# Substitutions in a nanobody designed against a bacterial DNA repair methyltransferase

The target is a bacterial methylated-DNA--[protein]-cysteine S-methyltransferase.

Target sequence: MDFAKIVLEHVSKIPCGKVLTYKELASATGRPRAYRAVGNALHHNPRPLEVPCHRVIKSDGRVGGYIYGSKKKIGLLRQEGIKIEHGRIRNFTK

Starting nanobody, numbered sequentially along the chain: QVQLVESGGGLVQPGRSLRLSCAASGYTLSDEATAWYRQAPGKQRELVASIDKYGITYYADSVKGRFTISRDNGKNTVYLQMNSLKPEDTAVYYCNVGVEDYWGQGTQVTVSS

All structures and binding effects described here are computed, not measured.

## D31N

Evaluating D31N in CDR1 suggests better binding than the starting design. The aspartate has no steady contact, and the asparagine only grazes target E24. Removing a negative charge near that glutamate may help, as may added contacts from binder A33 and S50 to target A28 and from binder D52 to target H10. This variant becomes the baseline.

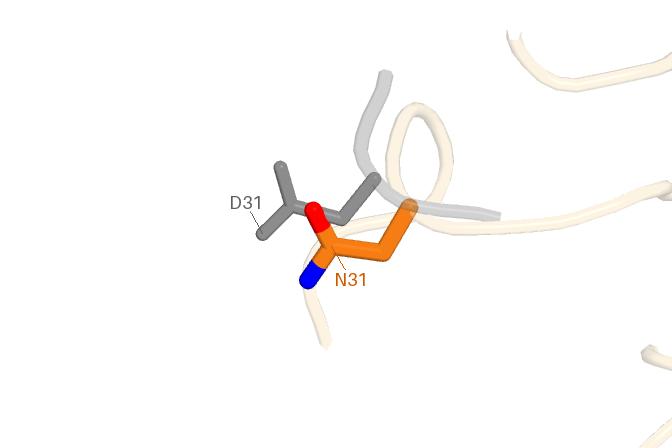
D31N, with no target residue near enough to draw; close-ups show the old side chain in gray, the new in orange and target residues in blue. Here and below, any dashes link polar atoms that lie close in one sampled model; some don't hold up in repeat predictions, and the text doesn't count them.

## Y58F

In silico, Y58F in CDR2 should leave affinity about the same. Both rings rest against I6 in a target helix, so the tyrosine hydroxyl appears dispensable. The baseline keeps Y58.

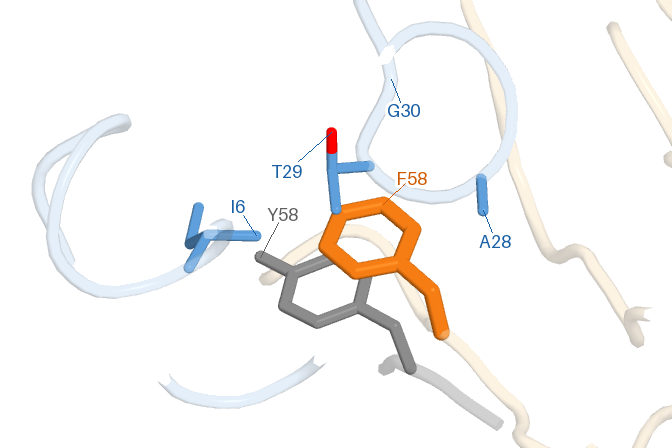
Y58F with target I6, A28, T29 and G30.

## Y58I

With Y58I in place, the binder is predicted to bind about as well as before. Isoleucine retains the contact with target I6 and also reaches H10 and T29, without evident benefit. The position apparently accepts aliphatic and aromatic side chains alike, and Y58 stays.

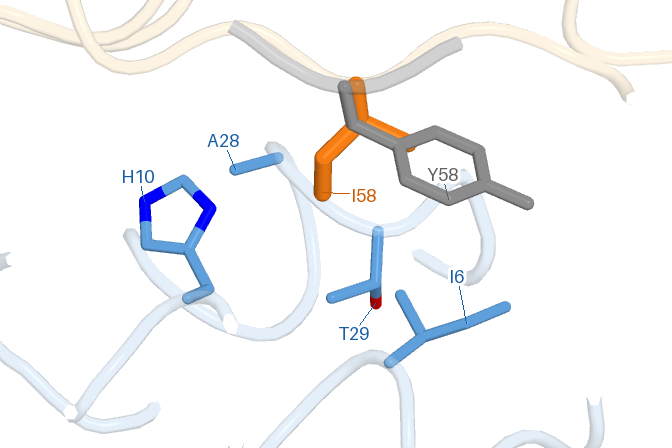
Y58I with target I6, H10, A28 and T29.

## A33V

For A33V in CDR1, the prediction is far better binding. Alanine meets only target A28, whereas valine spans E24, S27 and A28 along one helical face. Its two extra methyl groups probably fill space against the helix, outweighing a lost packing contact between binder D52 and target H10. V33 joins the baseline.

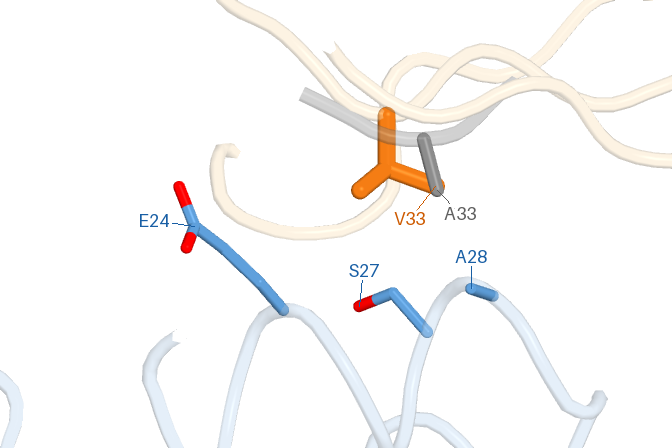
A33V with target E24, S27 and A28.

## I56A

The binder bearing I56A in CDR2 is expected to engage the target less tightly than the baseline. Isoleucine covers target H10, K13 and I14, while alanine reaches only K13. Binder T57 gains a backbone hydrogen bond to K13, but binder E32 loses its salt bridge to target K94. Reduced nonpolar packing is a likely cause, and I56 is retained.

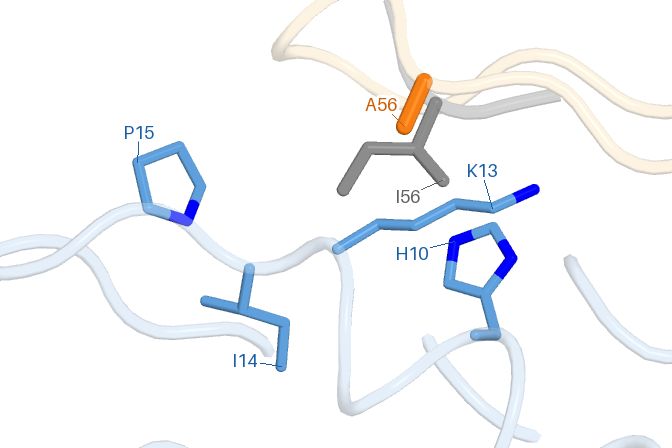
I56A with target H10, K13, I14 and P15.

## K53R

Modelling K53R in CDR2 suggests essentially unchanged binding. Arginine preserves the salt bridge to target E24 and trades contact with L20 for a hydrogen bond to the V19 backbone, while binder Y54 loses touch with target P15. Either cation seems to serve, and the baseline keeps lysine.

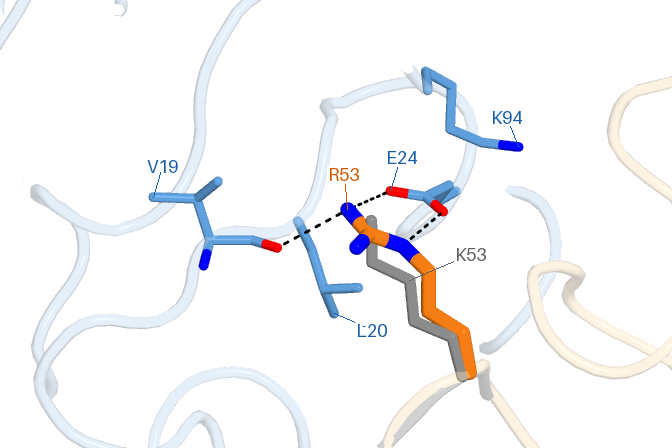
K53R with target V19, L20, E24 and K94.

## D52Y

By computation, D52Y in CDR2 should lower affinity greatly. Aspartate forms a hydrogen bond with target H10, whereas the tyrosine variant cannot be placed reliably on the target. The ring may be too bulky for the site, though no contacts are available to confirm this. D52 stays.

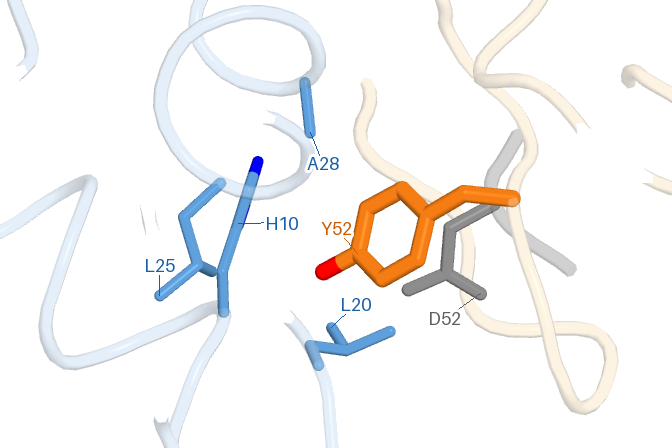
D52Y with target H10, L20, L25 and A28.

## K53I

With K53I, predicted binding is far worse. Isoleucine still touches target L20 but gives up both packing and the salt bridge with E24. Binder E32 also loses its bridge to target K94, and binder I56 its contact with target I14. Since arginine is tolerated, the missing positive charge probably matters most. The substitution is discarded.

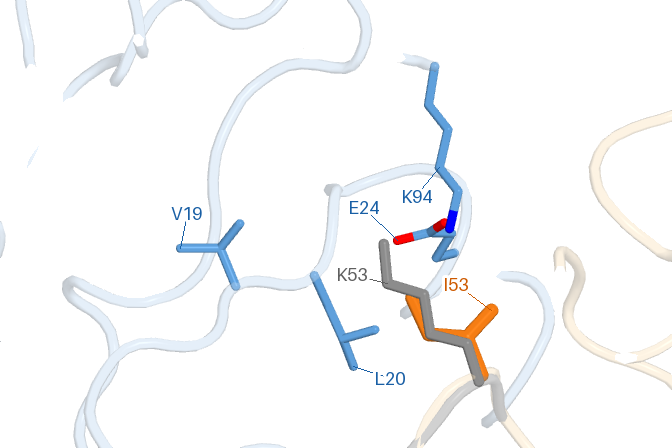
K53I with target V19, L20, E24 and K94.

## D52S

Under D52S, the modelled binder ends up binding far worse. Serine merely brushes target H10, and the hydrogen bond disappears. A small polar group is apparently insufficient without the reach or charge of the carboxylate. The baseline is unchanged.

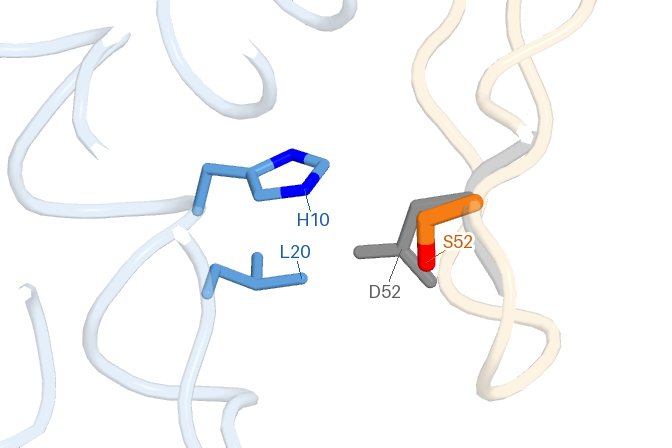
D52S with target H10 and L20.

## E32K, K53R, Y54W and D101N

The binder bearing E32K, K53R, Y54W and D101N is predicted to engage the target more tightly than the baseline. In CDR1, K32 gives up the salt bridge to target K94. In CDR2, R53 keeps its contacts with target L20 and E24 and adds a hydrogen bond to the T93 backbone. W54 preserves the tyrosine's hydrogen bond to the target V19 backbone, while its packing narrows from P15, K18, V19 and L20 to K18 and L20. Position 101 in CDR3 has no steady contact before or after.

Elsewhere, binder D52 gains contact with target L20, and binder V99 with target K23. No single substitution can be credited, and K53R alone is neutral on the preceding baseline. All four are carried forward.

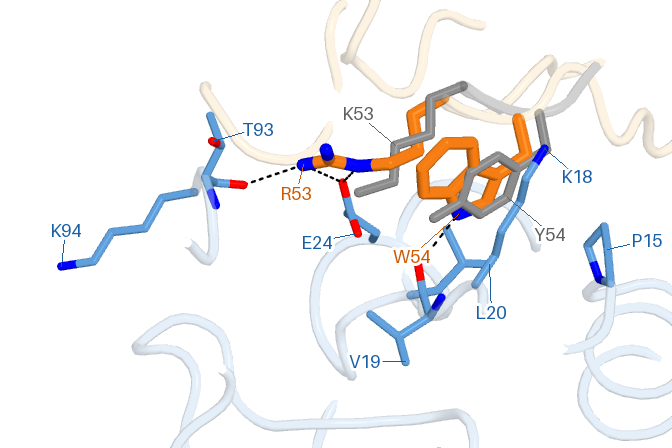
Y54W and K53R with target P15, K18, V19, L20, E24, T93 and K94.

## V99T

Assessing V99T in CDR3 suggests little change in binding. The similarly shaped threonine keeps the packing against target K23 and E24 and the backbone hydrogen bond to S27, and adds another to K23. Shape may count for more than polarity here. The baseline retains V99.

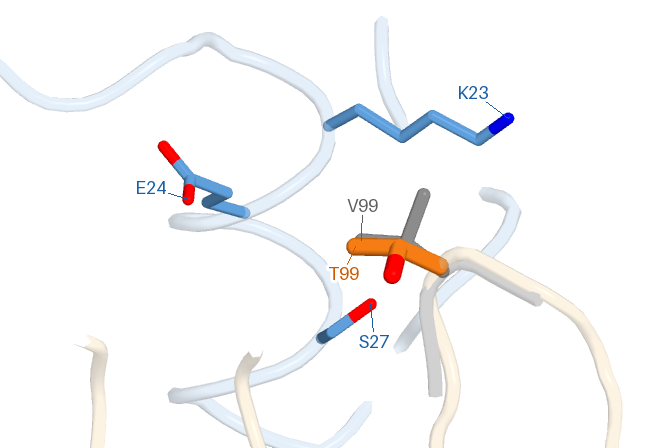
V99T with target K23, E24 and S27.

## N31Y, S50A, R53Q and G98S

In silico, combining N31Y, S50A, R53Q and G98S should reduce affinity sharply. No dependable binding orientation emerges. Alanine lacks the hydroxyl with which binder S50 bonds to the target A28 backbone, and glutamine cannot form a salt bridge with target E24. Binder N31 and G98, both in marginal contact, are also enlarged. Any of these changes could contribute, and none is kept.

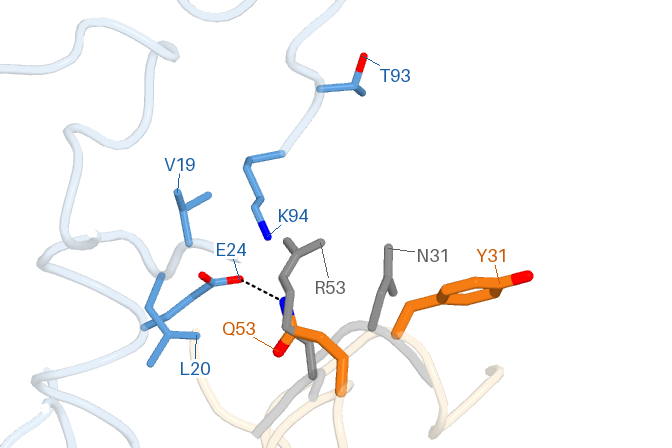
R53Q and N31Y with target V19, L20, E24, T93 and K94.

## D52S revisited

With D52S placed in the current baseline, the binder is expected to bind worse. The hydrogen bond to target H10 and the packing against L20 give way to glancing contacts. New contacts from binder R53 to target E24 and binder W54 to target P15 may explain why the penalty is milder than before. Aspartate is retained.

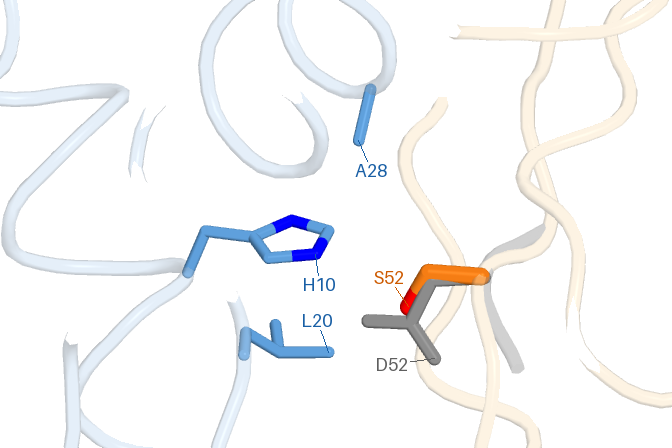
D52S with target H10, L20 and A28.

## I56W

As for I56W, the computed result is far weaker binding. Tryptophan touches target K13 and bonds to its backbone, but loses H10 and I14, just as alanine does. The patch seems to need a side chain that fits against all three residues, which added bulk does not ensure. I56 stays.

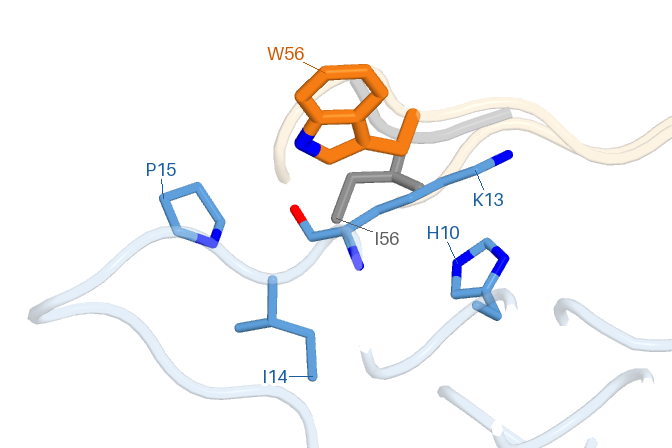
I56W with target H10, K13, I14 and P15.

## W54F

The binder bearing W54F is predicted to hold the target less tightly than the baseline. Phenylalanine lies along target P15, K18, V19 and L20 but, unlike tyrosine and tryptophan, has no side-chain donor for the V19 backbone. Binder R53 switches its hydrogen bond from target T93 to V19. Broader packing apparently fails to offset the lost bonds, so W54 remains.

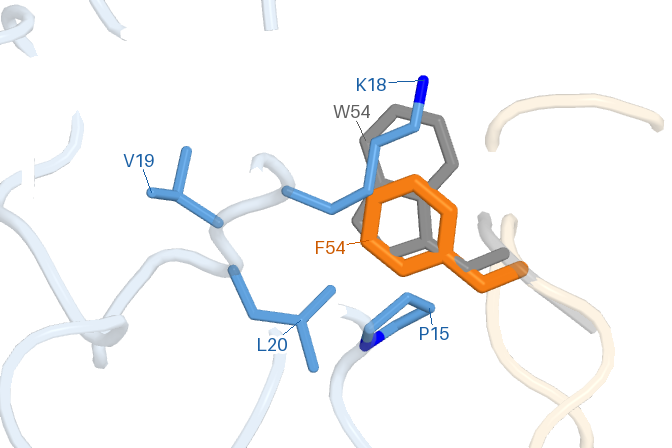
W54F with target P15, K18, V19 and L20.

## S50A, D52S, G98S and V99R

Modelling S50A, D52S, G98S and V99R together suggests much poorer binding. The complex has no trustworthy geometry. The first two substitutions remove the groups that bond to target A28 and H10, and V99R puts a long cation where valine meets target K23. D52S is unfavorable alone, but the shares of the others are unresolved. The set is discarded.

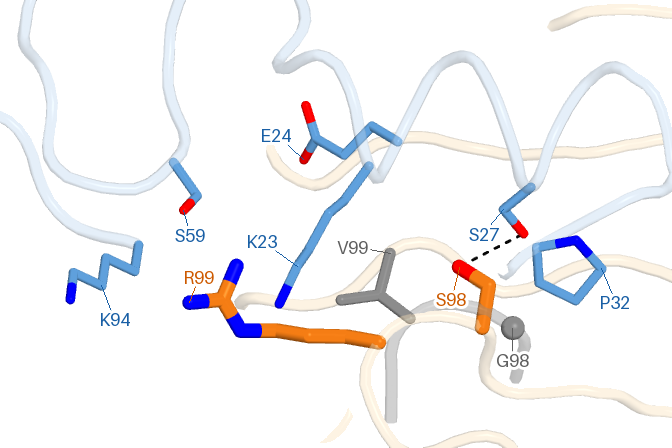
V99R and G98S with target K23, E24, S27, P32 and K94.

## V33I, I56S, Y58I and G98A

By computation, V33I, I56S, Y58I and G98A together should lower affinity greatly. The binder shifts on the target. I33 meets target L20 and A28 but loses E24 and S27, while S56 retains only K13. I58 moves from target I6 to E9, H10 and K13, and A98 settles against S27.

Binder S50 loses its hold on target A28, and framework L47 leaves target G30, although binder Y37 and R53 gain hydrogen bonds to the target backbone. Shortening position 56 plausibly contributes, as I56A suggests, but the effects cannot be separated. The baseline stands.

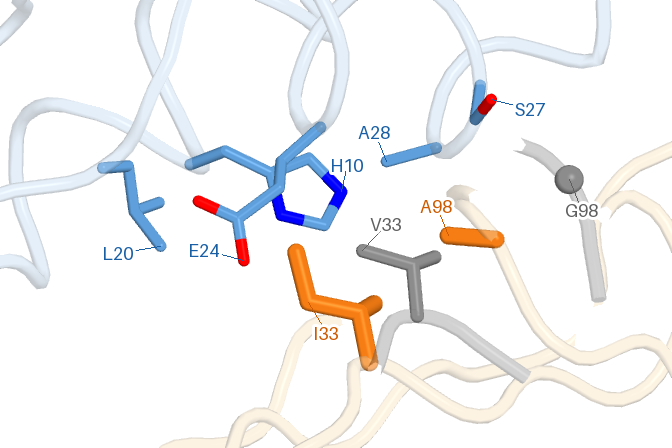
V33I and G98A with target H10, L20, E24, S27 and A28.

## The resulting design

The best design carries D31N, E32K, A33V, K53R, Y54W and D101N. It has a confidently modelled interface and is predicted to bind far better than the starting nanobody.

Final sequence: QVQLVESGGGLVQPGRSLRLSCAASGYTLSNKVTAWYRQAPGKQRELVASIDRWGITYYADSVKGRFTISRDNGKNTVYLQMNSLKPEDTAVYYCNVGVENYWGQGTQVTVSS

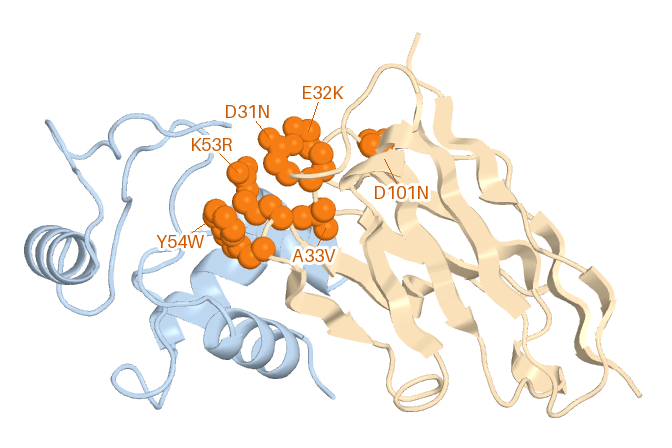
The final complex, with the target in pale blue, the binder in pale orange and side chains that differ from the start as orange spheres.

## What the target asks of a binder

The predictions favor an interface carried by CDR2 and by position 33 of CDR1. Valine at 33, the largest single-substitution gain, fits the target helix at E24, S27 and A28. Position 52 favors aspartate bonded to target H10, and position 53 lysine or arginine paired with target E24. Position 54 favors an aromatic ring that can donate a hydrogen bond to the target V19 backbone, and position 56 isoleucine against target H10, K13 and I14.

Position 58 tolerates tyrosine, phenylalanine or isoleucine, and position 99 valine or threonine. Asparagine is preferred to aspartate at 31. Binder S50 and L47 contact the target stretch from A28 to G30, although neither is varied alone.

The predictions disfavor serine or tyrosine at 52, losing the positive charge at 53, removing the donor at 54, and markedly shrinking or enlarging position 56.